Ranking minibinder variants against a cold-shock domain

The target is a cold-shock domain (CSD) protein, or one domain of it: MKTGTVKFFNESKGYGFITDDLSKEDFFVHVTGLSGGQIQQNDKVEFDTQEGKKGVNAVNVKKV

The starting design is an 83-residue minibinder: MSFKEQLEEIARQLEEILKQDFSRNDRNVLEVAIEDVKDLADNPGDKIERRDLIKAGRFVLDRFKGNPDVAAVIKKLIDVLSQ

Predicted structure:
Amino acid sequence: MKTGTVKFFNESKGYGFITDDLSKEDFFVHVTGLSGGQIQQNDKVEFDTQEGKKGVNAVNVKKV
Amino acid sequence: MSFKEQLEEIARQLEEILKQDFSRNDRNVLEVAIEDVKDLADNPGDKIERRDLIKAGRFVLDRFKGNPDVAAVIKKLIDVLSQ
């Protein structure tokens, strides 16, 4: 489990990027990877990582 | 140049930059941006789609501020979308 901040979320395309608080790496998140409600820029989130088509994705993303 | 032509030029410039050596995650960020630019060029969207692409552009600009080629092209993208 990691924590991070939503850098942006493109609602029309259903994707965004989350910056990990510790590593400062950016992880792709698709709307299907959200486990809570919607997310938006600057939301604080908890998430896991998973290998996907577009590299390492954020999954099980929920606002904290 | 027209709005469409400017976006097509930006996409082509980003594709050329992708020939540089990038990490897997950095390559993914650039590829997503290229797809969004091409989509907007082919299907001019409403103000919400332009706003969302500007947000993506600011993220890319911040992420790649150490790469002057990426930074220059993304600044052009943001300028075009803001007109």
């Amino acid at each position: 489990m990691k924590t991070g901040t939503v850098k942006f979320f493109n609602e029309s395309k259903g994707y965004g990027f989350i910056t990990d608080d510790l590593s400062k790496e950016d992880f792709f998140v698709h709307v299907t990877g959200l486990s809570g409600g919607q997310i938006q820029q600057n939301d604080k989130v908890e998430f896991d990582t998973q290998e996907g088509k577009k590299g390492v994705n954020a999954v099980n993303v929920k606002k904290v | 140049m027209s709005f469409k032509e400017q976006l097509e030029e930006i996409a082509r410039q980003l594709e050329e930059i992708l020939k540089q050596d990038f990490s897997r995650n950095d390559r993914n960020v650039l590829e997503v941006a290229i797809e969004d630019v091409k989509d907007l060029a082919d299907n001019p969207g409403d103000k919400i789609e332009r706003r969302d692409l500007i947000k993506a552009g600011r993220f890319v600009l911040d992420r790649f501020k150490g790469n002057p080629d990426v930074a220059a092209v993304i600044k052009k993208l943001i300028d075009v979308l803001s007109q």

The site lies mainly on the target's strands, where the aromatic rings of Phe8, Tyr15, Phe17 and Phe28 are bordered by polar and charged residues. Binder helices 2 and 3 cover this surface. All structures, and all verdicts on whether an edit helps or harms binding, are computed rather than measured. Each design is made from and compared with the working design, the best so far. Residues below belong to the binder unless marked as the target's.

1. Asn28→Tyr + Phe59→Trp is predicted to be neutral, so the start remains the working design. On helix 2, Tyr28 trades a hydrogen bond to the backbone of target Lys54 for one to target Asn57, and gains packing against target Phe28 and Gly55. On helix 3, Trp59 touches the same residues as phenylalanine. Both edits may be harmless, or their effects may cancel.

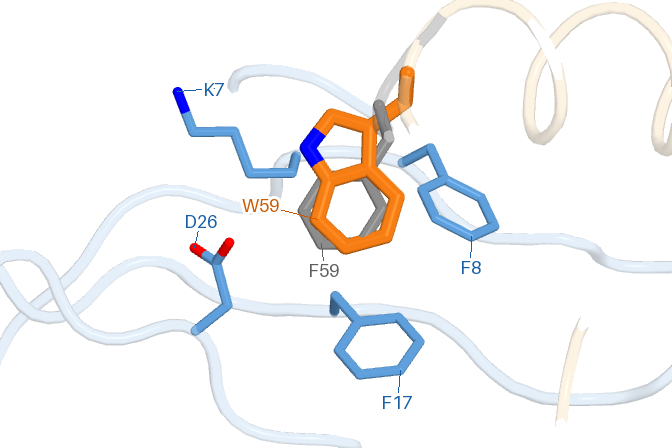
Phe59→Trp beside target Lys7, Phe8, Phe17 and Asp26, with the old side chain gray, the new one orange and target residues blue. Throughout, dashed lines are the polar contacts of just the one model drawn; only those that persist from model to model count as bonds in the text.

2. Arg24→Ala + Val29→Ile, both on helix 2, leaves predicted binding unchanged and is set aside. Alanine gives up the arginine's salt bridge to target Glu51 and its contact with target Gly55, while Ile29 rests on target Phe17 as valine did.

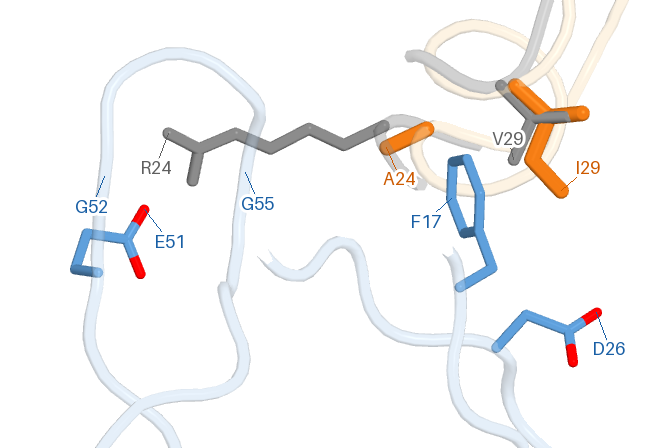
Arg24→Ala + Val29→Ile with target Phe17, Asp26, Glu51 and Gly55.

3. Val29→Ile alone is predicted to stabilize the complex and enters the working design. Target Phe17 remains its partner, and the extra methyl group probably covers that ring more fully. By comparison, removing Arg24 appears to offset this gain in design 2.

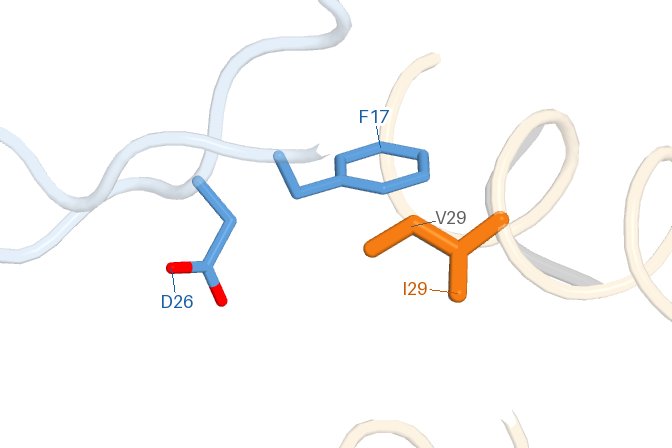
Val29→Ile near target Phe17 and Asp26.

4. Asp52→Glu + Phe59→Tyr is predicted to boost binding greatly, and both helix 3 edits are carried forward. Tyr59 keeps the ring's contacts with target Lys7, Phe8, Phe17 and Asp26 and adds a hydrogen bond to that aspartate. Glu52 stays against target Asn10 but loses a hydrogen bond to target Ser12, while Glu49 now bonds to both. The new hydroxyl is a plausible contributor, but this pair cannot apportion the credit.

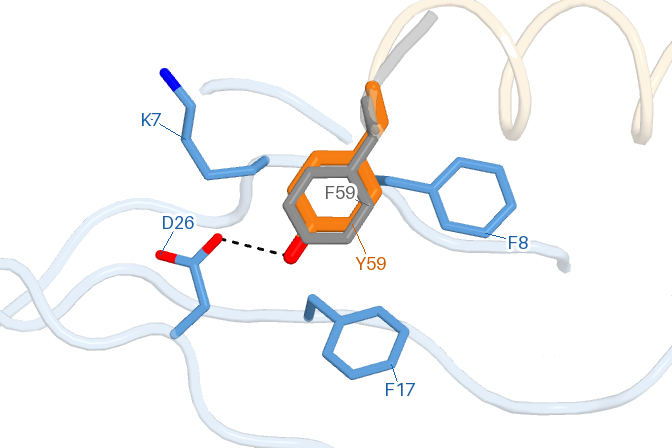
Phe59→Tyr among target Lys7, Phe8, Phe17 and Asp26.

5. With Tyr59→Trp, the modelled interface deteriorates sharply, and tyrosine stays. Tryptophan has the same neighbours but makes no hydrogen bond to target Asp26, and its larger ring may fit poorly. Asn25 also loses a bond to the backbone of target Val56.

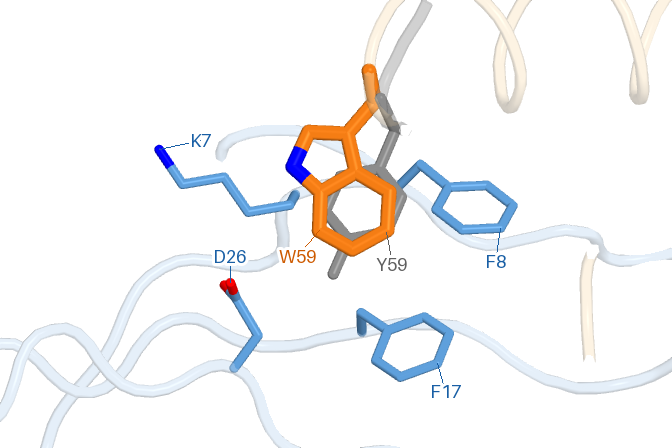
Tyr59→Trp with target Lys7, Phe8, Phe17 and Asp26.

6. Arg24→Lys + Tyr59→Phe is predicted to diminish binding and is dropped. The shorter lysine lies against target Lys54 and Gly55 with no salt bridge to target Glu51, and Phe59 cannot hydrogen-bond to target Asp26. Either loss could be responsible.

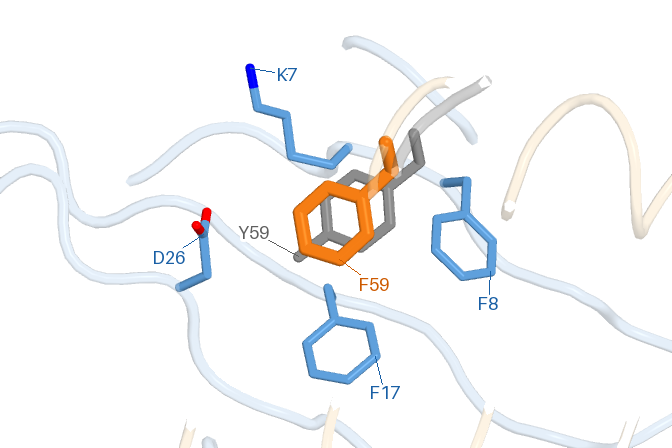
Tyr59→Phe beside target Lys7, Phe8, Phe17 and Asp26.

7. Asp36→Tyr, on helix 2, is predicted to be strongly deleterious, so aspartate is retained. Asp36 forms a salt bridge with target Lys13 and a hydrogen bond with target Tyr15. Tyrosine sacrifices both, though it still touches the lysine and bonds to target Asn10. A compact carboxylate seems much better matched to this spot.

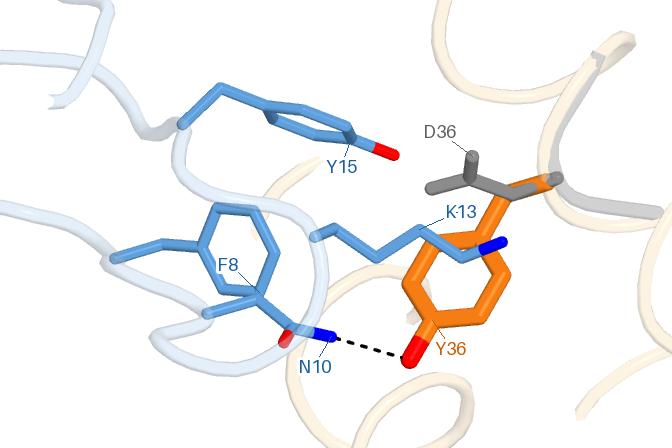
Asp36→Tyr among target Phe8, Asn10, Lys13 and Tyr15.

8. With Tyr59→Phe alone, predicted binding is reduced, and the edit is discarded. The ring's packing survives, but its hydrogen bond to target Asp26 disappears, as does the contact between Lys55 and target Phe8. This isolates the hydroxyl and supports a role for it in designs 4 and 6.

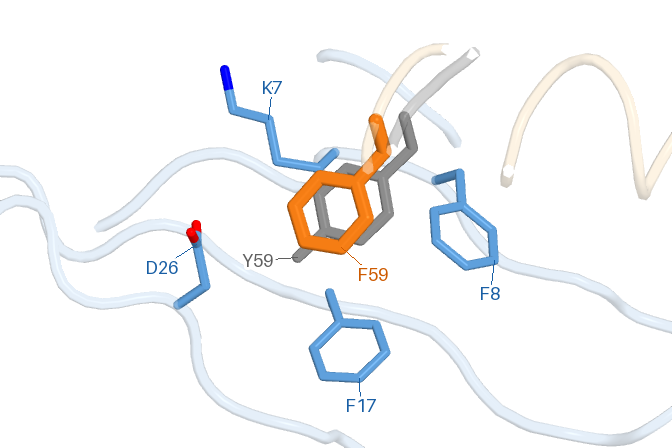
Tyr59→Phe with target Lys7, Phe8, Phe17 and Asp26.

9. Asn28→Arg is predicted to be beneficial and joins the working design. Asparagine at this stage only leans on target Lys54. Arginine keeps that contact, lies against target Phe28 and hydrogen-bonds to target Asn57, probably because it combines a long reach with a flat, polar tip. Elsewhere, Arg63 gains a bond to the backbone of target Lys24, while binder Asp26 comes close to the similarly charged target Glu25.

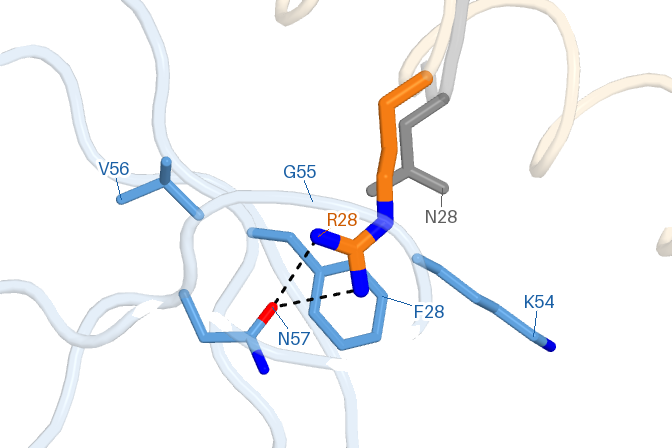
Asn28→Arg near target Phe28, Lys54 and Asn57.

10. Arg63→Tyr, on helix 3, is predicted to destabilize the complex and is not kept. Tyrosine still touches target Asp26, but the salbridge-forming charge is gone, along with the bond to the backbone of target Lys24. Packing alone apparently cannot replace these polar interactions.

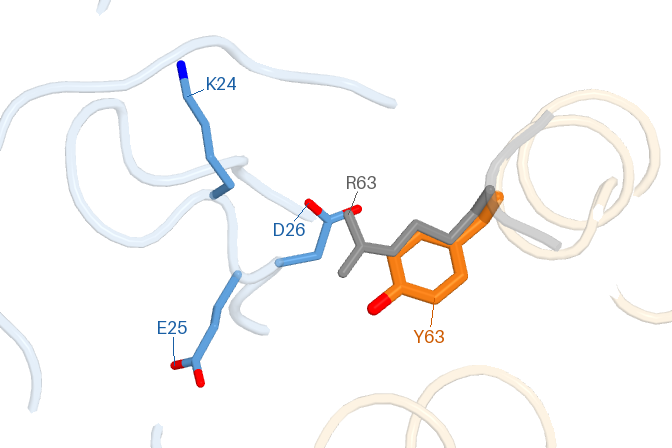
Arg63→Tyr beside target Lys24, Glu25 and Asp26.

11. Lys55→Ala makes no clear difference to predicted binding, and the working design stands. Alanine at this helix 3 position still meets target Phe8 but cannot bond to the backbone of target Phe9. That bond may be worth little, or a new one between Asn25 and target Glu25 may compensate.

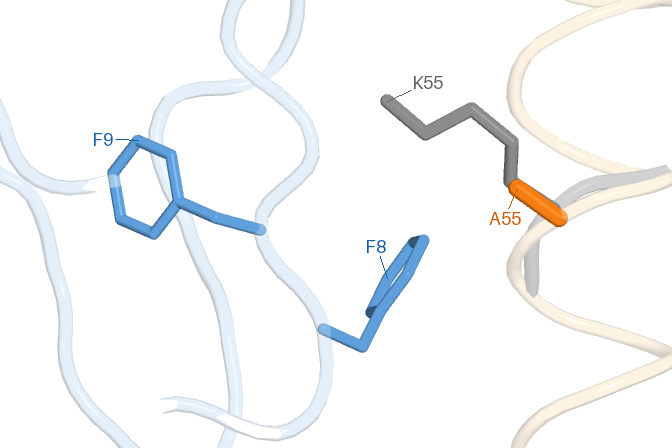
Lys55→Ala with target Phe8 and Phe9.

12. Tyr59→Phe, now in the presence of Arg28, is again predicted to diminish binding and is set aside. The ring keeps its neighbours but loses the hydrogen bond to target Asp26, suggesting that the hydroxyl matters even with the added contacts on helix 2.

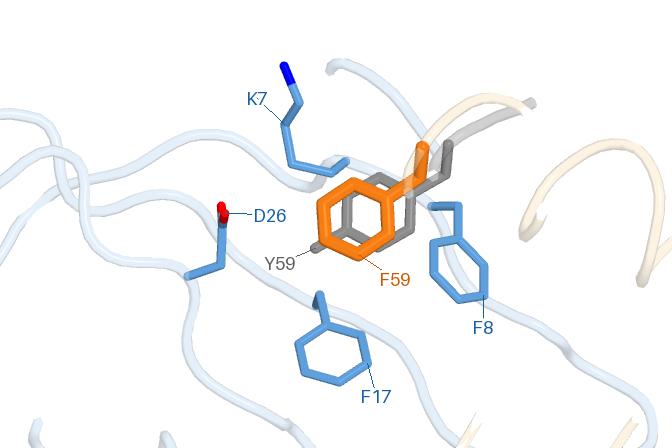
Tyr59→Phe among target Lys7, Phe8, Phe17 and Asp26.

13. Tyr59→Leu is predicted to destabilize the complex severely, so Tyr59 remains. Leucine reaches target Lys7 and Phe8 but neither touches target Phe17 nor bonds to target Asp26. The penalty is larger than for phenylalanine, which suggests that the six-membered ring contributes as well as its hydroxyl.

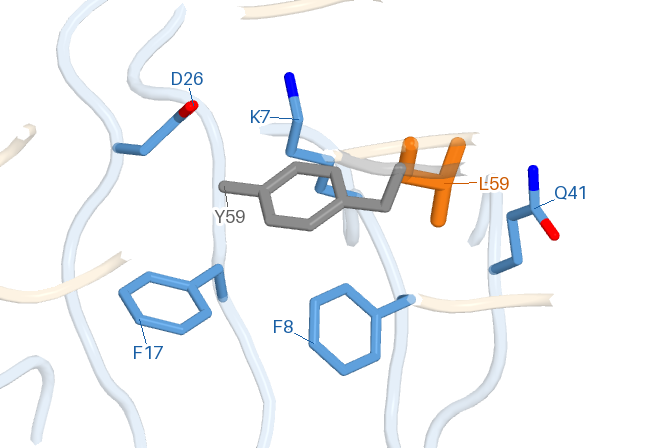
Tyr59→Leu near target Lys7, Phe8, Phe17 and Asp26.

14. Ser23→Ala is predicted to be neutral and is not adopted. This loop serine only grazes target Glu25, and alanine has no lasting contact, so there is probably little at stake here.

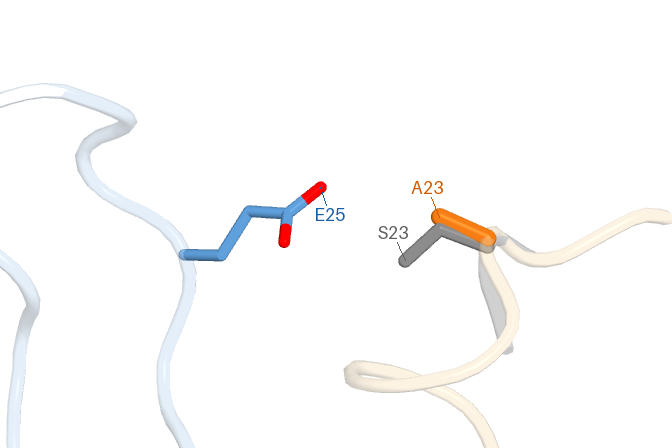
Ser23→Ala beside target Glu25.

15. With Asp39→Gln, on helix 2, predicted binding is essentially unchanged, and aspartate stays. Its salt bridge to target Lys13 becomes a hydrogen bond, while Glu49 takes up a salt bridge with the same lysine, perhaps making up the difference.

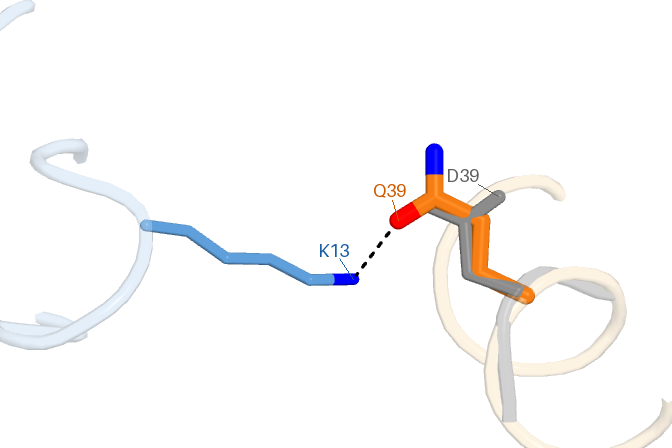
Asp39→Gln with target Lys13.

16. Asn25→Lys + Ala56→Asn is predicted to be highly deleterious, and neither edit is kept. On helix 2, Lys25 turns a glancing contact with target Glu25 into a salt bridge. On helix 3, Asn56 keeps alanine's contact with target Phe8 and adds a hydrogen bond to target Tyr15. However, Val32 comes away from target Phe17 and Phe28. The new polar contacts may come at the cost of hydrophobic packing, though neither edit can be singled out.

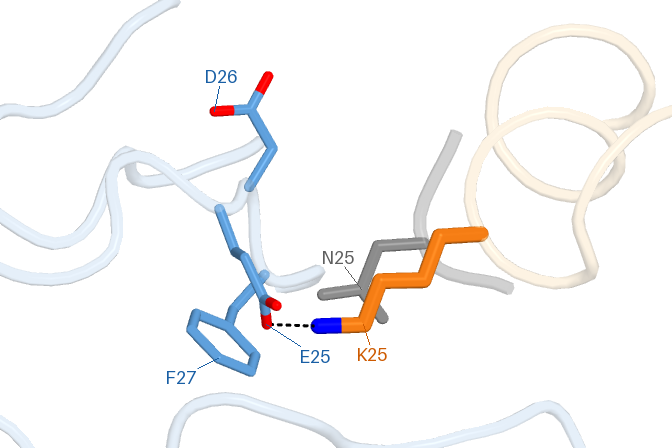
Asn25→Lys near target Glu25, Asp26 and Phe27.

17. Glu49→Gln, on helix 3, leaves the modelled interface about as good as before and is not carried forward. Glutamate hydrogen-bonds to target Asn10 and Ser12 and rests against target Lys13, whereas glutamine merely brushes the lysine. Those bonds seem to add little, possibly because water competes for them.

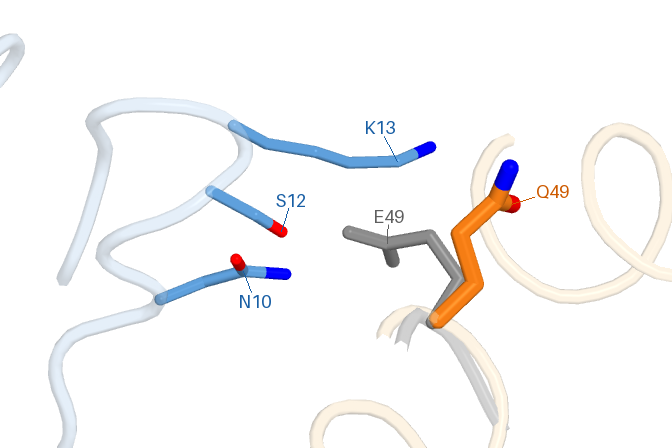
Glu49→Gln beside target Asn10, Ser12 and Lys13.

18. Glu49→Asn + Glu52→Ile is predicted to be neutral, leaving the working design as it is. Asn49 retains only the bond to target Ser12. Ile52 stays on target Asn10 and also reaches target Phe8, which Lys55 no longer touches. Gains and losses may balance here.

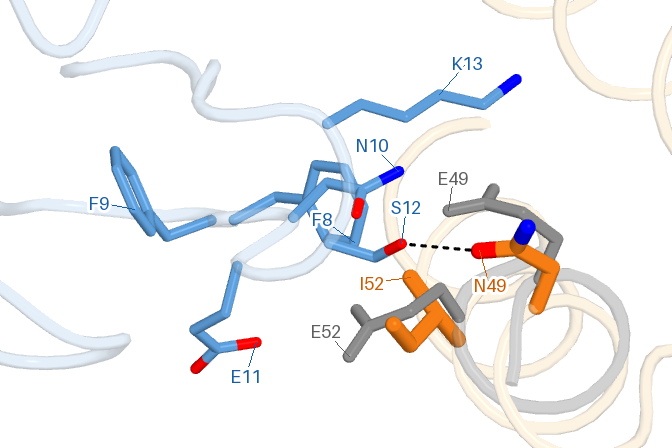
Glu49→Asn + Glu52→Ile with target Phe8, Asn10, Ser12 and Lys13.

The best overall is design 9, which carries Asn28→Arg + Val29→Ile + Asp52→Glu + Phe59→Tyr. It is predicted to bind far better than the start, and its interface is modelled with confidence.

Its sequence is: MSFKEQLEEIARQLEEILKQDFSRNDRRILEVAIEDVKDLADNPGDKIERRELIKAGRYVLDRFKGNPDVAAVIKKLIDVLSQ

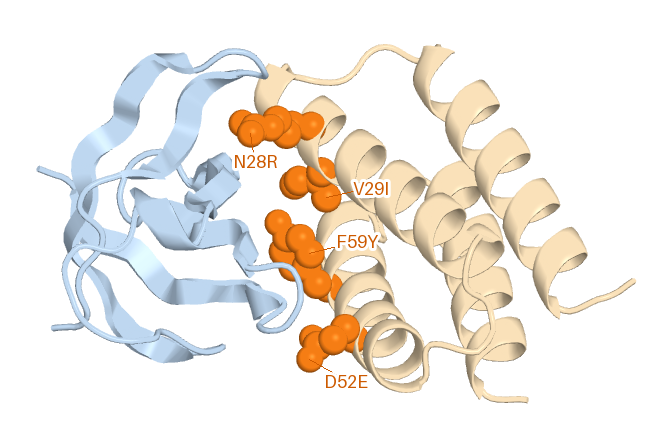
The whole final complex, with the target pale blue, the binder pale orange and side chains that differ from the start as orange spheres.

The predictions favor a binder that covers the target's aromatic face and pairs with the polar groups around it. At position 59 they prefer tyrosine, with its ring on target Phe8 and Phe17 and its hydroxyl bonded to target Asp26. Isoleucine is preferred to valine at 29, and arginine to asparagine at 28, where it reaches target Phe28 and Asn57. The small nonpolar Val32 and Ala56 complete the packing.

Among charged residues, the predictions favor Asp36 facing target Lys13 and Tyr15, Arg63 facing target Asp26 and, on less direct evidence, Arg24 facing target Glu51. Positions 23, 39, 49 and 55 tolerate the edits tried, while position 52 is never varied alone. The changes to avoid, by these predictions, are phenylalanine and especially tryptophan or leucine at 59, tyrosine in place of the charge at 36 or 63, and Lys25 combined with Asn56.